# Side-chain swaps in a nanobody against an MmcB-related protein

The target was the DNA repair protein MmcB-related protein from Rhodobacterales.

Target sequence: MTLDLQPGQKLARGVSRHLLAHGFVSVEEFVPTRGLRVDVMGLGPKGELWVIECKSSRADYLTDSKWQGYLDWCDRFFWAVDTDFPTDLLPEETGLIIADAYDAEIIRMAPEDKLAPARRKKMIQKFATDTARRLQALRDPRI

Starting nanobody sequence: DVQLQASGGGSVQAGGSLRLSCVASQNLDIFRLTGWYRQVPGSQRERVALIFSRRPFYAGSVEGRFTISRDNAKNSIYLQMNNLKPEDSAVYYCRARSGGSYWGQGTQVTVSS

Co-folded model of the target and the binder:
């Protein structure tokens, strides 16, 4: 991990640290289905699946036309933004996390819309295989 | 290892004001989050106001009426509560976080109509 993280990567780091302190593990740049990539997928100790989308600016948020599709792939959906972000832009029916590179706090808990059991099982399996592949690549990088 | 001492609660008529204080045993600069929470018996503790880094956030029910602030010289966190309503009656707890969370012992606020 380098010190030249992009703004969204800094947010994701703070979010991941906060989630871990509360028993959630997470992975960045997760793909729940073809054509969708989420900034952070969190997995809780009871199989809770949270999607967190990191937005670093007004323009970053306003140009995102795909975020509603993420709602079908999680139990709760959150925006993660820094202290300078204009939070009034964000829909009230979504979660809100304030973060920086070192920590985060949930300001508004997202409403819960539980995944169907079959989709939950598939997402947990995908989370496990994806993270295992990433771990193997770290320990045994290809030439 | 961090001690937080909350004070300033009391009884007041609706429309009145109170100022809560919370003194930390350590320099406030080590805390990324400081805040005030409240609890009515039989309910979960709820966030009233907090400062994350340098930006305040308020519960909708208190926005415009309450102001959170810090005084680093006095290691103190304040909650100025104006235009108090009976539904603001609760035990108020201060919080500070640096890795783990530390909580004050609480101070009772009672607002009569």
């Amino acid at each position: 991990m380098t010190l030249d993280l992009q703004p969204g990567q800094k947010l994701a780091r703070g979010v991941s640290r906060h989630l871990l302190a509360h028993g959630f593990v997470s992975v960045e740049e997760f793909v729940p289905t073809r054509g969708l990539r989420v900034d952070v997928m969190g997995l809780g100790p009871k199989g809770e699946l949270w999607v967190i989308e990191c937005k670093s600016s007004r323009a970053d948020y306003l140009t995102d036309s795909k975020w509603q599709g993420y709602l079908d792939w999680c139990d709760r959906f959150f925006w993660a933004v820094d202290t300078d972000f204009p939070t009034d832009l964000l829909p009230e029916e979504t979660g809100l996390i304030i973060a920086d590179a070192y920590d985060a706090e949930i300001i508004r808990m997202a409403p819960e819309d539980k995944l169907a059991p079959a989709r939950r099982k598939k997402m947990i399996q995908k989370f496990a295989t994806d993270t295992a592949r990433r771990l193997q690549a770290l320990r045994d990088p290809r030439i | 290892d961090v001690q937080l001492q909350a004070s300033g609660g009391g009884s007041v008529q609706a429309g009145g004001s109170l100022r809560l204080s919370c003194v930390a045993s350590q320099n406030l600069d080590i805390f990324r989050l400081t805040g005030w929470y409240r609890q009515v018996p039989g309910s979960q503790r709820e966030r009233v106001a907090l400062i994350f880094s340098r930006r305040p956030f308020y519960a909708g029910s208190v926005e415009g009426r309450f102001t959170i602030s810090r005084d680093n010289a006095k290691n103190s966190i304040y909650l100025q509560m104006n235009n108090l309503k009976p539904e603001d009656s609760a035990v108020y707890y201060c919080r500070a976080r640096s890795g783990g969370s530390y909580w004050g012992q609480g101070t009772q606020v009672t607002v009569s109509s």

All structures and outcomes came from computation, and none was measured experimentally.

## Phenylalanine 52 to methionine

In the starting design, the initial baseline, binder Phe52 in CDR2 lay against target Ile98, Ala99, Asp100, Asp103, Ala104 and Glu105. Predicted engagement of the target by the methionine variant waned sharply, and the swap was dropped. The candidate could not be placed reliably, suggesting that a flexible chain was a poor substitute for a broad, nonpolar ring.

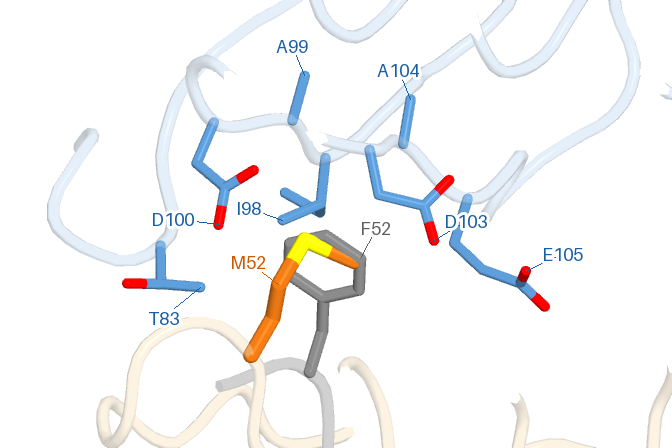
Binder phenylalanine 52 (gray) to methionine (orange), with target residues including Ile98, Ala99 and Asp103 in blue. Here and below, any dashes link polar atoms that lie close in one sampled model; only those that persist from model to model count as bonds in the text.

## Leucine 50 to phenylalanine

Binder Leu50 in CDR2 rested against Ile107 on a target strand. The change left predicted affinity about the same, so the baseline stood. The ring still met Ile107. Elsewhere, gains such as a salt bridge from binder Arg47 to target Glu105 may have been offset by lost packing at binder Arg32 and Phe52.

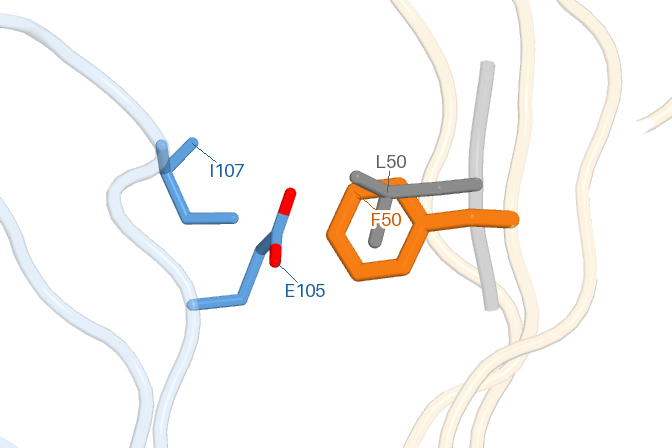
Binder leucine 50 to phenylalanine, with target Glu105 and Ile107.

## Leucine 33 to lysine

Binder Leu33 in CDR1 leaned on target Glu105. With lysine in place, the binder was predicted to roughly match the baseline, and leucine stayed. Lysine formed salt bridges with target Asp103 and Glu105 and a hydrogen bond to the Ala104 backbone. However, binder Arg95 lost its bridge to Glu105, so the added charge may merely have displaced an existing partner.

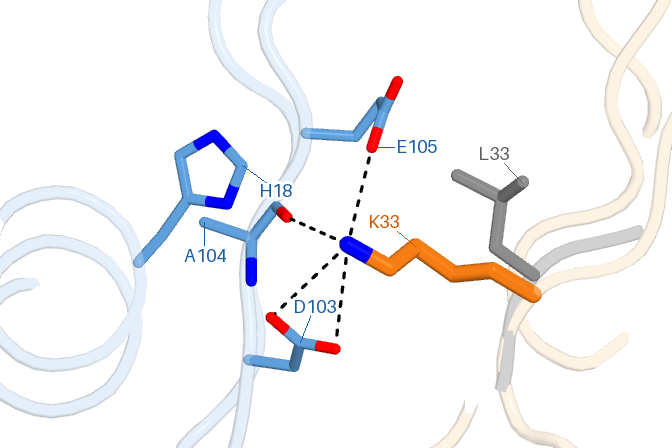
Binder leucine 33 to lysine, with target Asp103, Ala104 and Glu105.

## Arginine 55 to leucine

Binder Arg55 in CDR2 lay against target Thr83 and hydrogen-bonded to Thr87 and the backbones of Thr83 and Phe85. Modelled engagement by the leucine variant fell steeply, and arginine was retained. No dependable binding arrangement emerged, probably because leucine's short hydrocarbon side chain could offer this polar patch no hydrogen bonds.

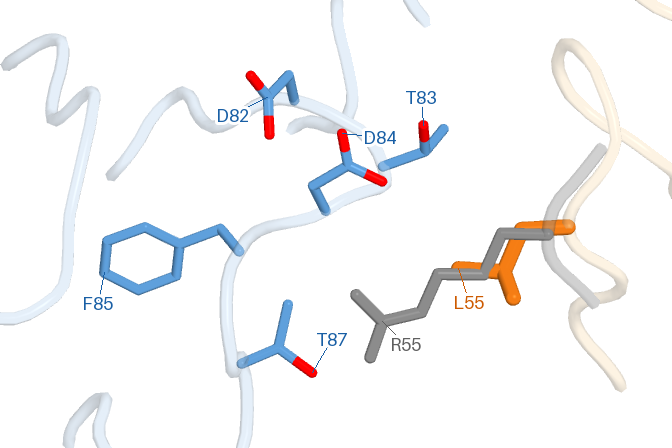
Binder arginine 55 to leucine, with target Thr83, Phe85 and Thr87.

## Leucine 33 to histidine, serine 53 to tyrosine and arginine 55 to asparagine

Binder Leu33 contacted target Glu105, binder Ser53 in CDR2 grazed target Thr83, and binder Arg55 bonded to the patch around that threonine. Together, the changes greatly decreased predicted affinity, and none was kept. The candidate's position on the target was uncertain. Losing the arginine was a plausible cause, although the swaps' effects could not be separated.

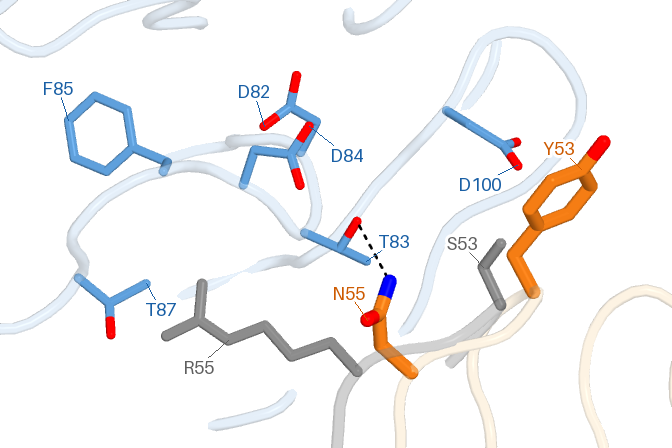
Binder arginine 55 to asparagine and serine 53 to tyrosine, with target Thr83, Phe85, Thr87 and Asp100.

## Arginine 97 to tryptophan

Binder Arg97 in CDR3 formed salt bridges with target Asp103 and Glu105 and hydrogen-bonded to the Ala104 backbone. With tryptophan in place, the binder was predicted to fall far short of the baseline, and the swap was discarded. No convincing complex formed in the model. A bulky, neutral ring presumably suited this acidic site poorly.

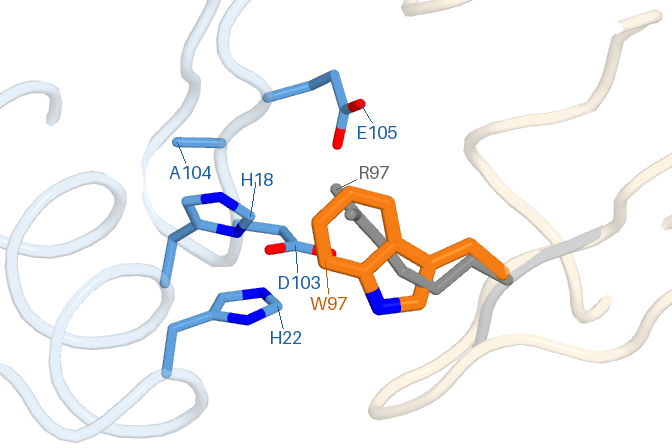
Binder arginine 97 to tryptophan, overlaid on the earlier design's pose, with target Asp103, Ala104 and Glu105.

## Phenylalanine 52 to histidine

Binder Phe52 covered the target patch that included Ile98, Ala99 and Ala104. Computed engagement by the histidine variant weakened greatly, so phenylalanine remained. The candidate found no trustworthy placement. Aromatic character alone seemed insufficient when the ring was smaller and more polar.

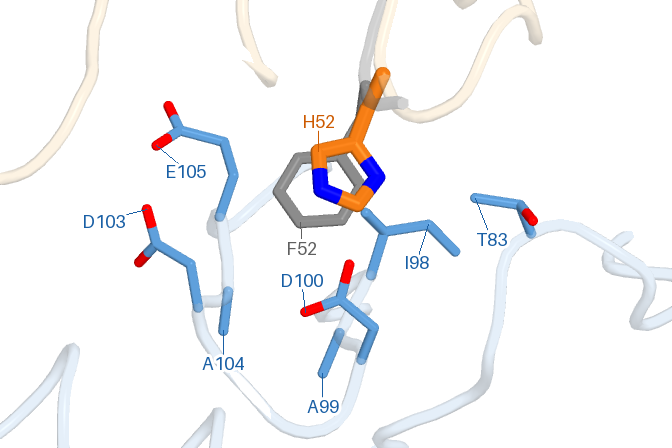
Binder phenylalanine 52 to histidine, overlaid on the earlier design's pose, with target Ile98, Ala99 and Ala104.

## Arginine 95 to tyrosine

Binder Arg95 in CDR3 made a salt bridge with target Glu105. The change decreased predicted affinity and was not adopted. The binding geometry became uncertain, likely because neutral tyrosine could not replace the charge pairing.

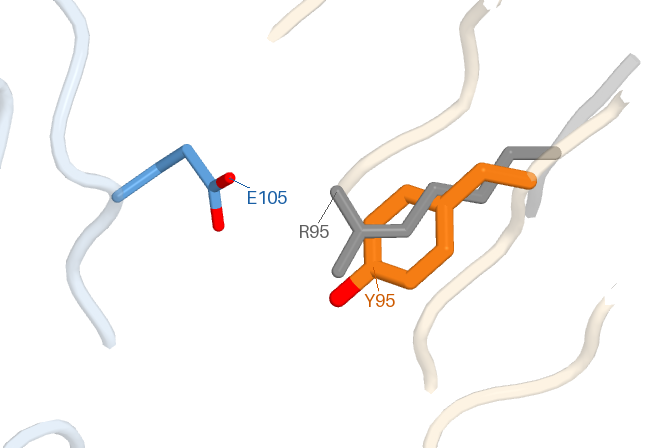
Binder arginine 95 to tyrosine, with target Glu105.

## Serine 53 to glycine

Binder Ser53 only brushed target Thr83. With glycine in place, the binder was predicted to outperform the baseline and replaced it. Glycine made no lasting target contact, so contacts did not explain the gain. Its backbone freedom may have helped CDR2 settle.

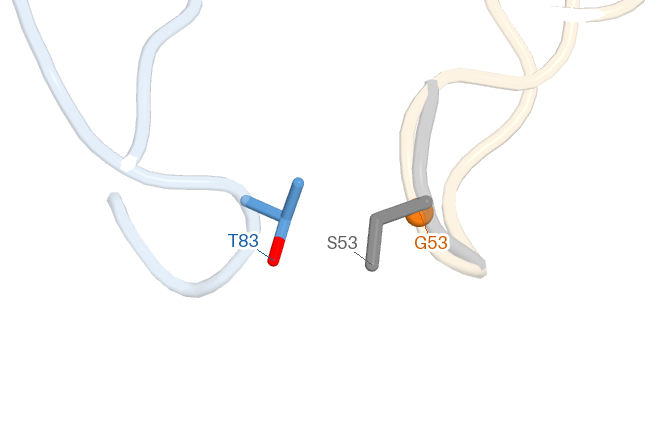
Binder serine 53 to glycine, with target Thr83.

## Arginine 97 to lysine

Binder Arg97 still engaged target Asp103, Glu105 and the Ala104 backbone. Predicted engagement by the lysine variant intensified, and this candidate became the baseline. Lysine preserved those interactions and added a hydrogen bond to His18 on a target helix, while the backbone of binder Gly99 bonded to target Asp103. The more compact charged tip may have fitted better between the helix and the acidic residues.

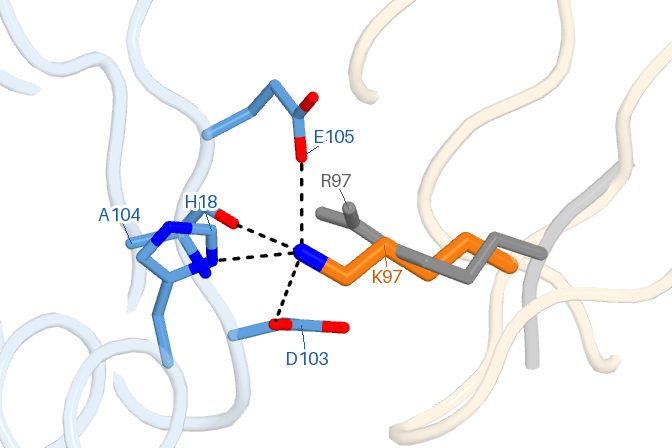
Binder arginine 97 to lysine, with target His18, Asp103, Ala104 and Glu105.

## Leucine 33 to isoleucine

Binder Leu33 sat against target Glu105. The change lowered expected affinity and was set aside. Isoleucine met target Asp103 instead, and binder framework residue Tyr37 hydrogen-bonded to Glu105. However, binder Arg32 lost its packing against Asp103, and binder Arg55 lost its bonds to target Phe85 and Thr87 while gaining a salt bridge to Asp84. Branching nearer the backbone may have unsettled the surrounding fit.

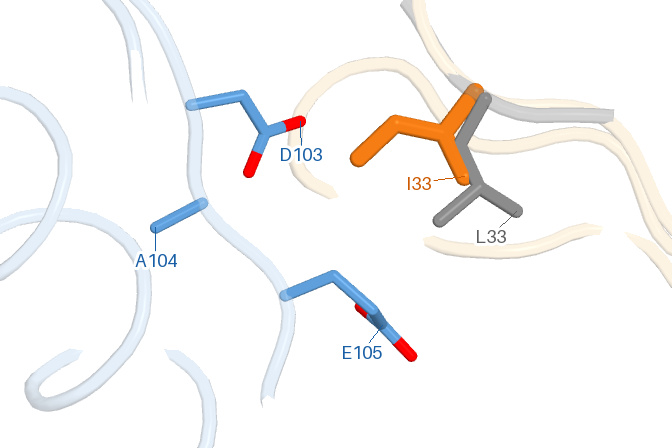
Binder leucine 33 to isoleucine, with target Asp103, Ala104 and Glu105.

## Leucine 50 to phenylalanine, alongside Gly53 and Lys97

Binder Leu50 still touched target Ile107. With phenylalanine in place, the binder was predicted to surpass the baseline, and the swap was carried forward. The ring kept the Ile107 contact. Binder framework residue Arg47 gained a salt bridge to target Glu105 and moved its hydrogen bond from the backbone of target Ile107 to that of Ile106. Binder Phe52 reached target Thr83, although binder Arg55 released target Phe85 and Thr87. The larger side chain apparently encouraged a repositioning whose value depended on the other residues present.

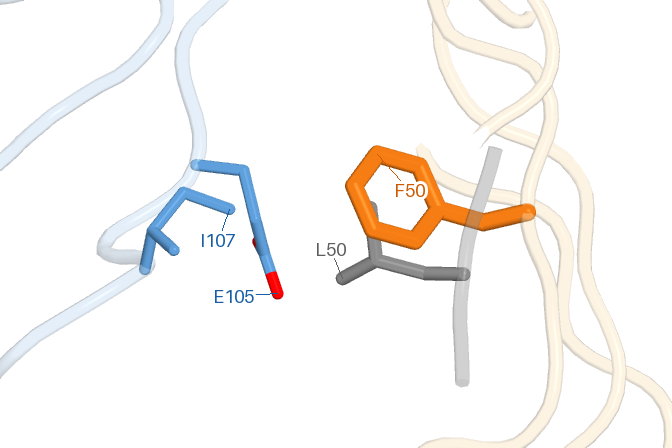
Binder leucine 50 to phenylalanine, with target Glu105 and Ile107.

## Phenylalanine 52 to leucine

Binder Phe52 now contacted target Thr83, Ile98, Ala99, Asp100, Asp103 and Ala104. Modelled engagement by the leucine variant dropped sharply, and the baseline held. Leucine missed Thr83 and Ala104, and hydrogen bonds from binder Arg55 and Gly99 disappeared. Binder Phe50 touched more of the target without making up the loss. Hydrophobicity apparently needed the ring's breadth here.

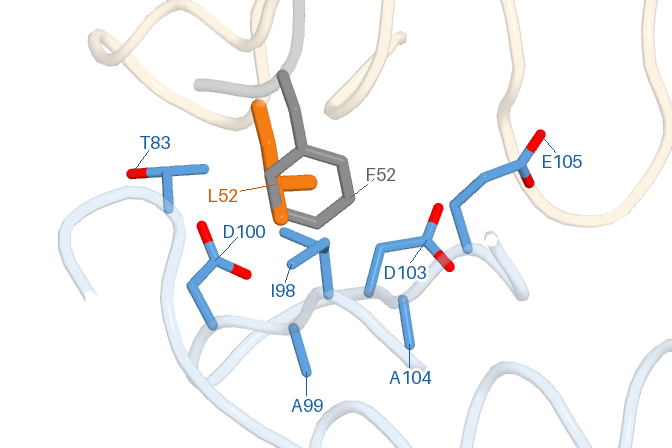
Binder phenylalanine 52 to leucine, with target Thr83, Ile98, Asp103 and Ala104.

## Leucine 33 to isoleucine, alongside Phe50

Binder Leu33 again began against target Glu105. This time the change left predicted affinity essentially unaltered, and leucine stayed. Isoleucine shifted to target Asp103 and binder Tyr37 bonded to Glu105, as before. The swap may have been tolerated because binder Arg32 held its contacts and the Arg55 bonds lost earlier were already absent.

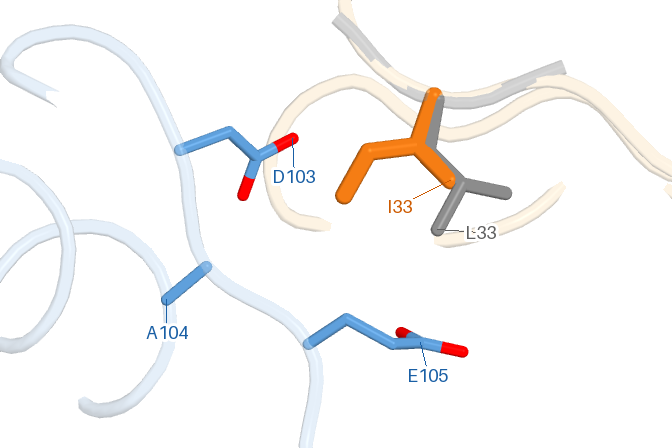
Binder leucine 33 to isoleucine, with target Asp103, Ala104 and Glu105.

## Leucine 33 to isoleucine, threonine 34 to valine and glycine 99 to leucine

Binder Leu33 touched target Glu105, binder Thr34 in CDR1 had no consistent target contact, and binder Gly99 in CDR3 bonded through its backbone to target Asp103. With these swaps in place, the binder was predicted to outperform the baseline, and all were kept.

Binder Leu99 preserved the backbone bond and nestled against target Arg17 and Asp103. Binder Ile33 only skimmed the target, Val34 made no persistent contact, and Tyr37 gained its bond to target Glu105. Since isoleucine alone had made little difference, the added leucine surface was a plausible contributor, but neither that swap nor the valine was tested separately.

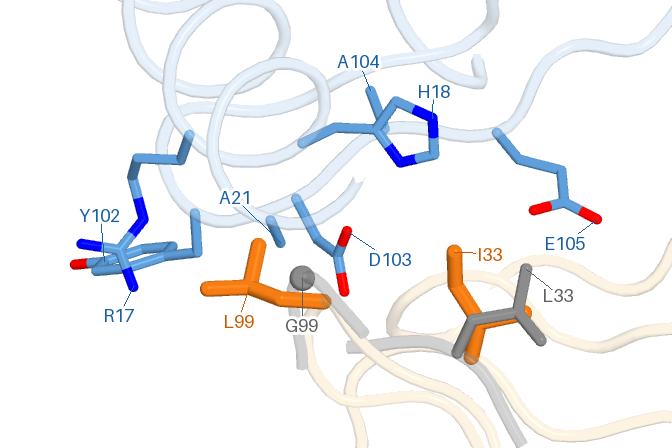
Binder glycine 99 to leucine and leucine 33 to isoleucine, with target Arg17, Asp103, Ala104 and Glu105.

## The resulting design and the target's preferences

The best design carried Ile33, Val34, Phe50, Gly53, Lys97 and Leu99. It was predicted to bind far better than the start, with a confidently modelled interface.

Final sequence: DVQLQASGGGSVQAGGSLRLSCVASQNLDIFRIVGWYRQVPGSQRERVAFIFGRRPFYAGSVEGRFTISRDNAKNSIYLQMNNLKPEDSAVYYCRAKSLGSYWGQGTQVTVSS

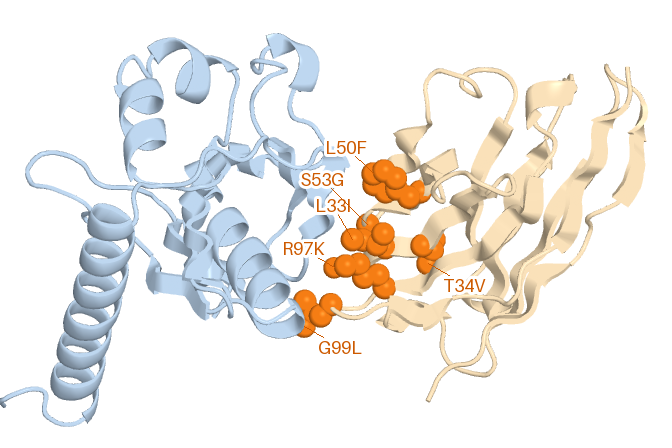
The whole final complex, with the target pale blue, the binder pale orange and side chains that differ from the start as orange spheres.

The predictions favored a nonpolar core surrounded by positive charge. Binder Phe52 anchored the patch around target Ile98 and Ala99, supported by binder Phe57, while binder Phe50 covered target Ile107. Around them, binder Arg32 paired with target Asp100, Arg55 with target Asp84, Arg47 and Arg95 with target Glu105, and Lys97 with target Asp103 and His18. Glycine was preferred at binder position 53, and leucine at 99 was favored in combination with Ile33 and Val34.

The predictions argued against smaller or more polar replacements for binder Phe52, and against neutral side chains in place of the charges at 55, 95 and 97. Extra charge at binder position 33 brought no gain, and swaps at 33 and 50 had to be judged in the context of the surrounding sequence.